# Mutations in a minibinder against a UspA domain-containing protein

The binder covers a surface made of β-strands, neighbouring helices and loops rich in basic residues on a UspA domain-containing protein from Actiniaria (sea anemones). All structures and binding outcomes here are computed predictions, and none comes from an experiment.

Target sequence: MSAGEKRRVVIPVDGSQHSERAFNWYRQHVHEPGDEVLIIHTQEQPTIPSSPYAYGGTVLPDEWNKAVDECIVNAKKLIEEYNKKCKEQGMTCRLFKGSGQPGETICQLAKDLSAKHVVMGSRGCGTIRRTLLGSVSDYCVHHSSVPVTVIPPTKKRQEK

Starting binder, 63 residues: MKKRKYRVRIEEAEQKGNFKAYWVILEDEEGEEYEILVAMPGKGAKKDAKAFVESFFQYIEIQ

In the starting model, the binder's third strand pairs with a target strand, through backbone hydrogen bonds from L37 and A39 to target V150 and V148. The binder's helix lays F52, F56 and F57 across a patch that includes target W25, V30, H117 and P147. Each design is compared with the baseline, the best binder up to that point.

## 1. A45→T

Per the model, A45→T probably enhances recognition of the target. Neither alanine nor threonine at this binder loop position touches the target steadily. Elsewhere, binder L26 loses its packing on target W25, and binder F56 its backbone hydrogen bond to target R7. The contacts do not explain the gain. T45 joins the baseline.

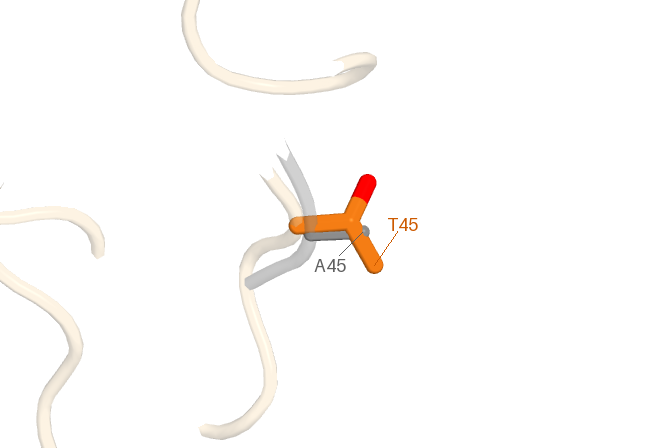
Binder mutation A45→T, with the old side chain gray and the new one orange; target residues, blue in the close-ups, are too distant to appear here. Here and below, any dashes link polar atoms that lie close in one sampled model; the text goes by what most predictions agree on, which may be fewer bonds.

## 2. M1→P

With M1→P, the binder is predicted to bind the target much as before. In this baseline the N-terminal residue has no steady target contact as either methionine or proline, which probably accounts for the tolerance. M1 is kept.

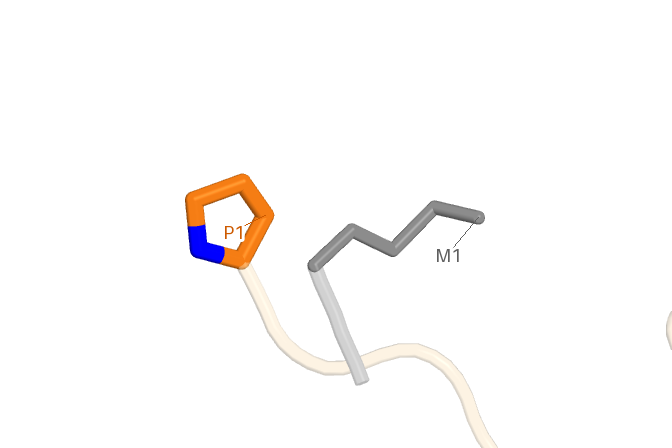
Binder mutation M1→P, with no target residue near enough to draw.

## 3. F57→I

Following F57→I, predicted binding is reduced. The phenylalanine on the binder's helix rests against target W25 and V30, whereas isoleucine reaches only W25. Binder F56 picks up V30, but neighbouring Q58 loses its packing on target H29 and V30. The smaller, branched side chain seems to fill this hydrophobic patch less well, and F57 stays.

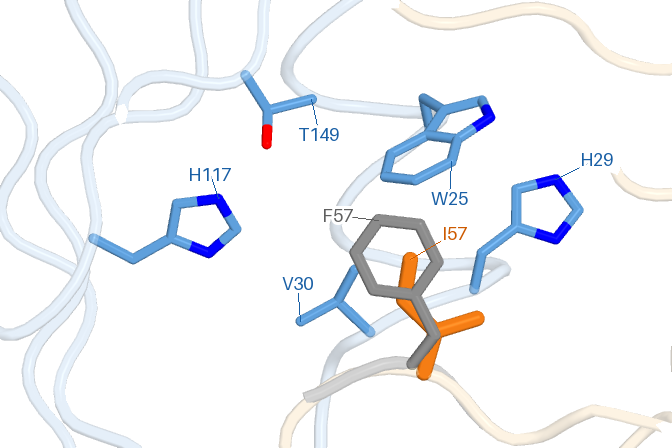
Binder mutation F57→I beside target W25, H29, V30, H117 and T149.

## 4. F52→H

What F52→H produces is much weaker predicted binding. Histidine keeps this helix position's packing on target H117 and P147 and adds a hydrogen bond to H117. However, binder V38 loses contact with target T149, and binder Q58 with target H29. A polar ring is probably a poor substitute for a larger hydrophobic one here, even with a hydrogen-bond partner. The baseline is unchanged.

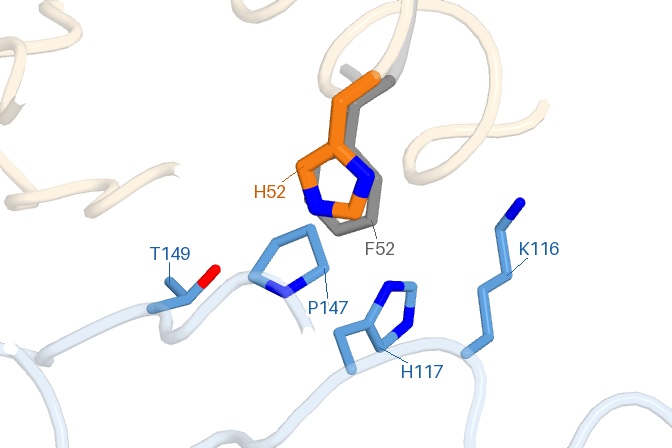
Binder mutation F52→H beside target K116, H117, P147 and T149.

## 5. L37→K

Grafting L37→K onto the baseline greatly loosens its modelled grip on the target. The backbone hydrogen bond to target V150 survives, so strand pairing does not explain the loss. Lysine may be unfavorable because it brings a charge near hydrophobic target L133 and V150, beside a loop that is already basic. L37 is retained.

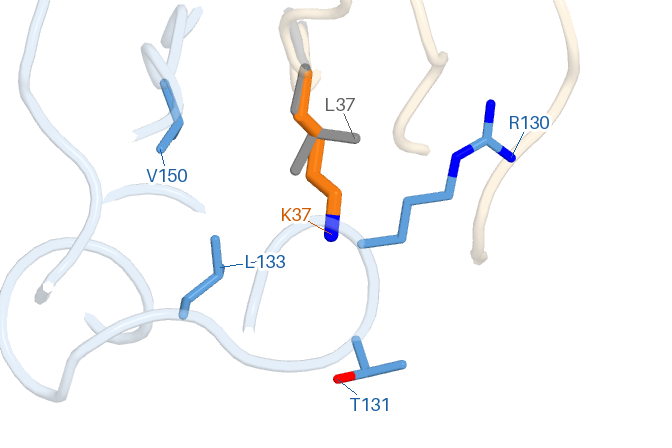
Binder mutation L37→K beside target R130, T131, L133 and V150.

## 6. F19→S

The model suggests that F19→S impairs recognition of the target. From a binder loop, phenylalanine lies against target V141 and H142. Serine gives up that packing for a hydrogen bond to the V141 backbone, which apparently does not repay the lost nonpolar surface. F19 stays.

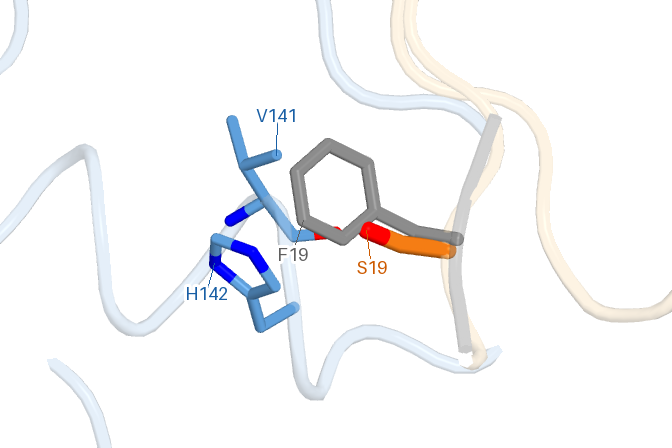
Binder mutation F19→S beside target V141 and H142.

## 7. E14→M/V38→I/F52→M

With E14→M/V38→I/F52→M, the binder is expected to bind far less avidly. Binder position 14 has no steady target contact before or after, I38 meets target T149 as valine does, and M52 still touches target H117 and P147. Given design 4, losing the phenylalanine is a plausible cause, but the mutations cannot be separated. None is adopted.

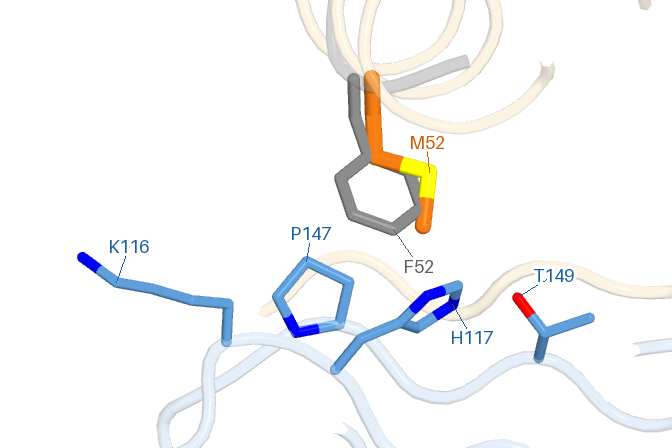
Binder mutation F52→M beside target K116, H117, P147 and T149.

## 8. F19→W

Following F19→W, predicted binding is essentially unaltered. Tryptophan preserves the packing on target V141 and H142 and adds a hydrogen bond to H142. Together with design 6, this suggests that aromatic coverage matters more here than an extra hydrogen bond. The baseline keeps F19.

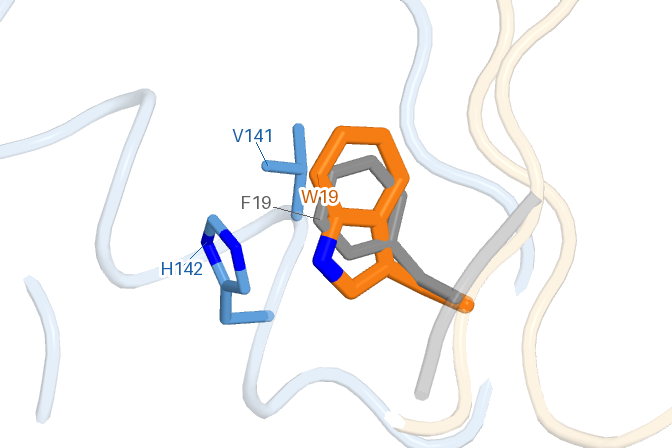
Binder mutation F19→W beside target V141 and H142.

## 9. E14→D/K16→L/L37→F

The expected result of E14→D/K16→L/L37→F is weaker binding. Binder position 14 remains without a steady contact, and L16 loses lysine's glancing contact with target H142. F37 keeps the backbone hydrogen bond and adds packing on target L133 and V150, while binder Q58 loses a hydrogen bond to target E32. The added packing does not yield a better design, although no single mutation can be blamed. All are discarded.

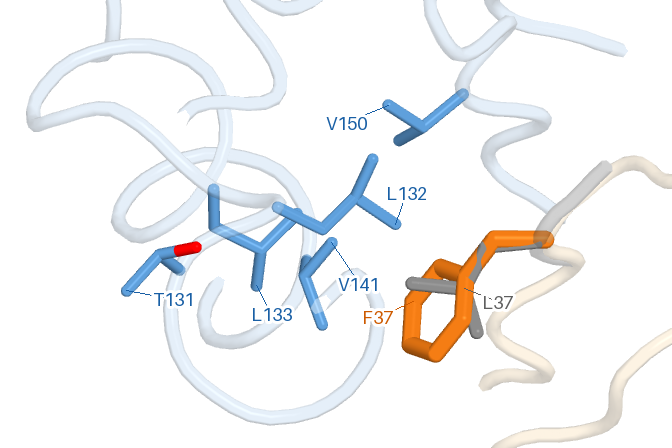
Binder mutation L37→F beside target T131, L132, L133, V141 and V150.

## 10. E35→N

Grafting E35→N onto the baseline leaves its predicted grip about the same. In this baseline the glutamate, on the binder's third strand, leans on target I128. Asparagine only grazes target P152 and R157, while binder W23 gains contact with target L132. The negative charge appears dispensable, but with no gain E35 is kept.

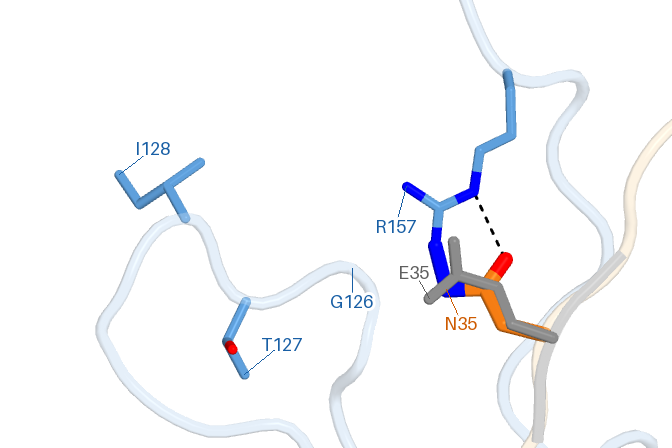
Binder mutation E35→N beside target G126, T127, I128 and R157.

## 11. E11→K/K16→R/F57→L

Per the model, E11→K/K16→R/F57→L probably impairs recognition severely. Binder position 11 has no steady contact with either side chain, and R16 brushes target H142 as lysine does. L57 keeps target V30 but exchanges W25 for H29, and the binder shifts on the target. Both the lost aromatic ring and the added positive charge on a binder facing basic loops could contribute. The baseline stands.

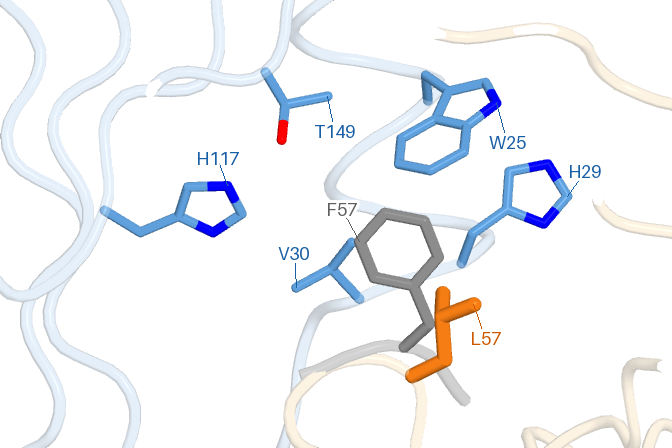
Binder mutation F57→L beside target W25, H29, V30, H117 and T149.

## 12. F19→Y/F56→M/F57→I

With F19→Y/F56→M/F57→I, the binder is predicted to bind less avidly. Y19 preserves packing on target V141 and H142, and M56 keeps target R7 and H117 while trading K116 for V30. I57 again loses V30, and binder Q58 loses hold of target H29. F57→I is unfavorable alone in design 3 and could account for this result. The set is not carried forward.

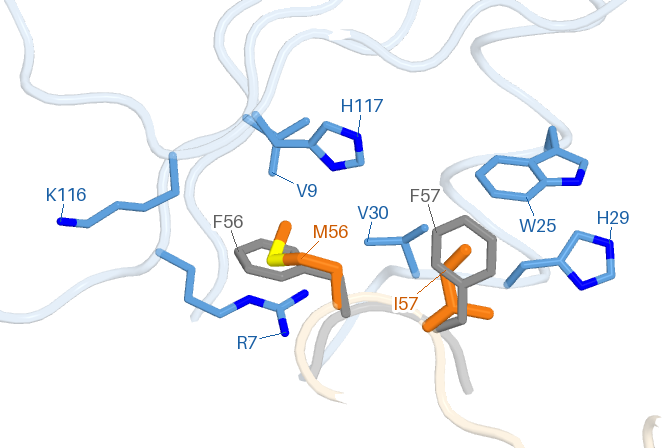
Binder mutations F56→M and F57→I beside target R7, V9, W25, H29, V30, K116 and H117.

## 13. E11→P/L37→A/F56→W

Following E11→P/L37→A/F56→W, computed binding is sharply reduced. Binder position 11 still has no steady contact, A37 keeps the backbone bond to target V150, and W56 adds target V9 to phenylalanine's contacts. Proline may disrupt the binder's first strand, alanine may leave a gap, or tryptophan may crowd its neighbours. This design cannot distinguish these causes, and the baseline is retained.

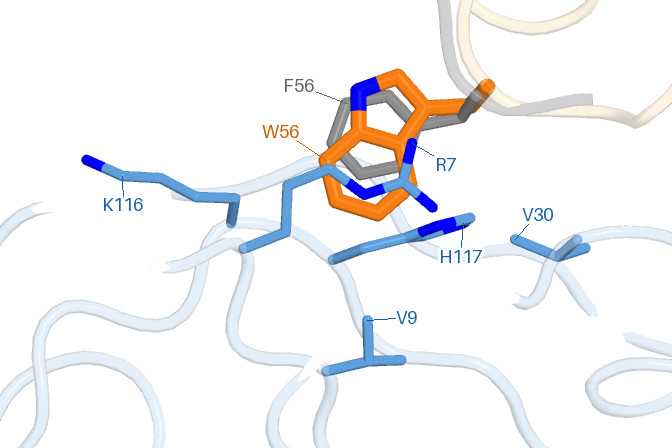
Binder mutation F56→W beside target R7, V9, V30, K116 and H117.

## 14. L37→R

What L37→R yields in the model is much weaker binding. Arginine maintains the pairing with target V150, packs on target L133 and forms a hydrogen bond to the target T131 backbone, while binder I36 loses target P152. As with lysine, a positive charge seems poorly suited to this site, despite the new contacts. L37 stays.

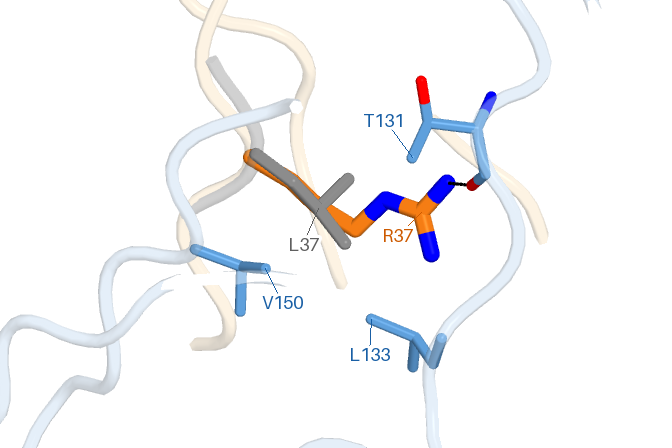
Binder mutation L37→R beside target T131, L133 and V150.

## 15. E35→L

Adding E35→L to the baseline loosens its predicted grip. Leucine loses glutamate's contact with target I128 and only skims target P152. Asparagine also loses I128 and the charge, yet is tolerated, so a preference for a polar side chain is the likelier explanation. E35 is retained.

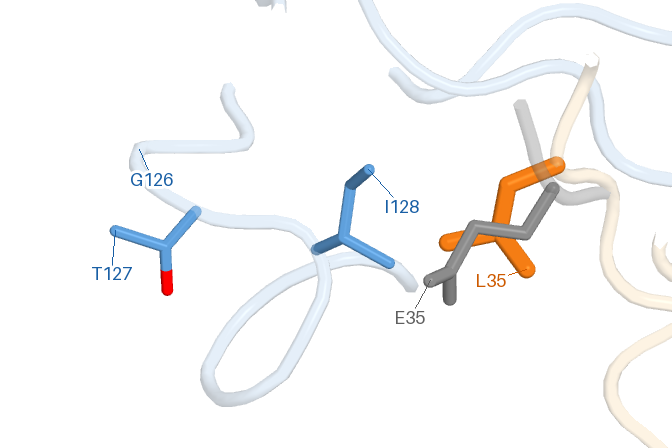
Binder mutation E35→L beside target G126, T127 and I128.

## 16. M1→P/S55→E/F56→M

According to the model, M1→P/S55→E/F56→M probably enhances recognition of the target. P1 makes no steady contact. On the binder's helix, the backbone hydrogen bond to target R7 passes from position 55 to M56, which packs on R7 and target H117 but no longer on K116. Binder R4 gains contact with target H29.

E55 only grazes R7, although its charge may complement this basic edge. M1→P alone is neutral in design 2, which points toward the helix mutations without isolating either. All three enter the baseline.

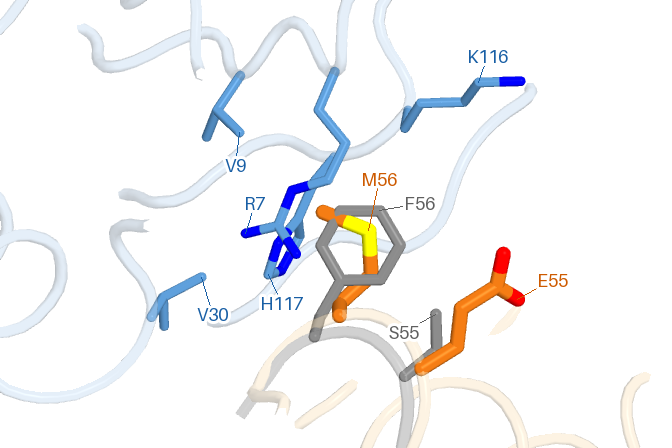
Binder mutations F56→M and S55→E beside target R7, V9, V30, K116 and H117.

## 17. W23→D

With W23→D, the binder is expected to bind far less avidly. Tryptophan, on the binder's second strand, packs against target R129, which aspartate hardly reaches. The salt bridges from binder E35 to R129 and binder E14 to target R130 also disappear. The broad ring may position the arginine loop in a way that a short acid cannot, despite its complementary charge. W23 is kept.

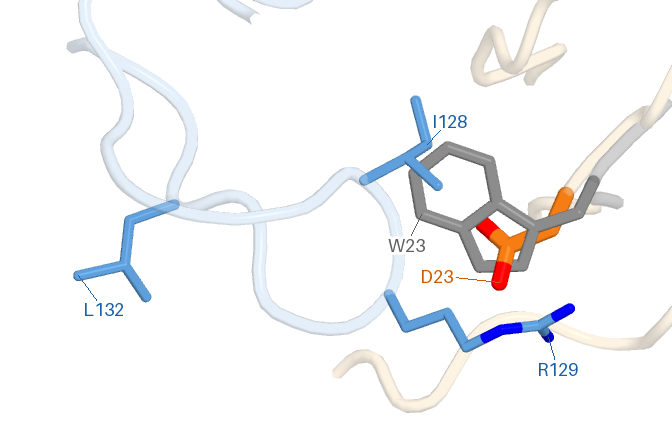
Binder mutation W23→D beside target I128, R129 and L132.

## 18. K46→R/F52→H/F57→I

Following K46→R/F52→H/F57→I, predicted binding falls steeply. Binder position 46 has no steady contact either way, and H52 still meets target H117 and P147. I57 keeps target W25 and gains H29 but loses V30 and H117. A new salt bridge from binder E55 to target K116 does not rescue the design, which combines two mutations that are each unfavorable on the earlier baseline. None is kept.

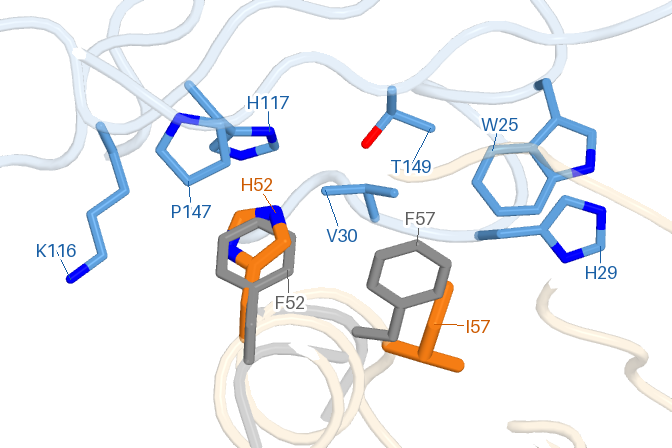
Binder mutations F57→I and F52→H beside target W25, H29, V30, K116, H117, P147 and T149.

## 19. F52→H

On the current baseline, F52→H produces much weaker predicted binding. As in design 4, histidine preserves the packing on target H117 and P147 and forms a hydrogen bond to H117, while here binder R4 loses target H29. The same outcome in both backgrounds supports a preference for the nonpolar ring. F52 stays.

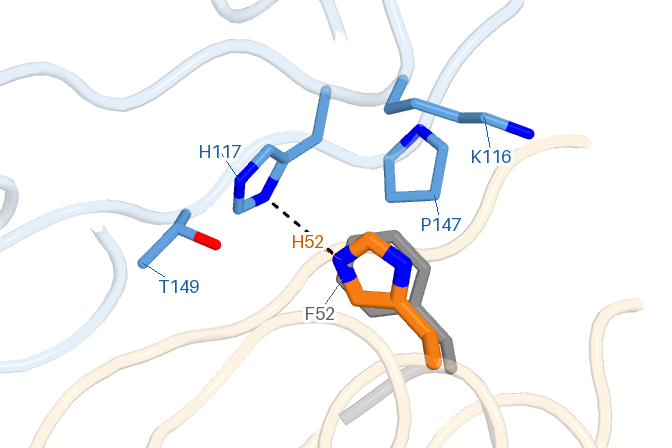
Binder mutation F52→H beside target K116, H117, P147 and T149.

## The final binder and the target's preferences

The best binder is design 16, carrying M1→P/A45→T/S55→E/F56→M. It is predicted to bind far better than the starting design, with a confidently modelled interface.

Final sequence: PKKRKYRVRIEEAEQKGNFKAYWVILEDEEGEEYEILVAMPGKGTKKDAKAFVEEMFQYIEIQ

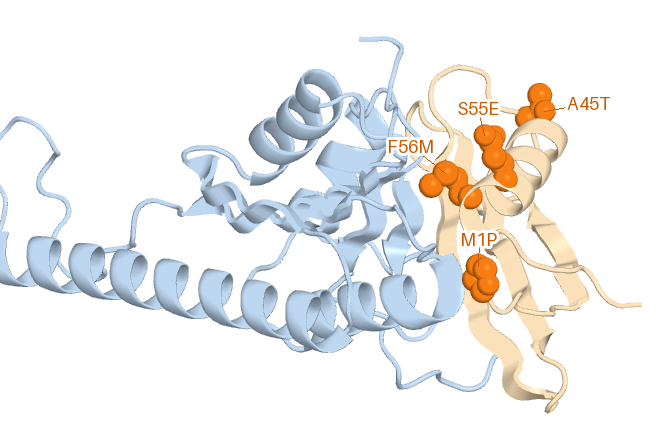
The final complex, with the target pale blue, the binder pale orange and the side chains that differ from the start as orange spheres.

The predictions favor a binder that pairs its third strand with target V148 and V150 and surrounds that pairing with large hydrophobic side chains. Phenylalanine is preferred at binder position 52, against target H117 and P147, and at 57, against target W25 and V30. Binder position 23 favors tryptophan against target R129, and position 19 accepts phenylalanine or tryptophan over target V141 and H142. Leucine is the best residue tried at binder position 37, and position 35 suits a polar residue, either glutamate or asparagine. Binder E55 and M56 are favorable as part of a set near target R7, and T45 helps for reasons the contacts do not reveal.

The predictions argue against a positive charge at binder position 37, leucine at 35, and smaller or more polar replacements for the aromatic residues at 19, 23, 52 and 57. At positions 19 and 52 in particular, a new hydrogen bond does not appear to make up for lost hydrophobic surface.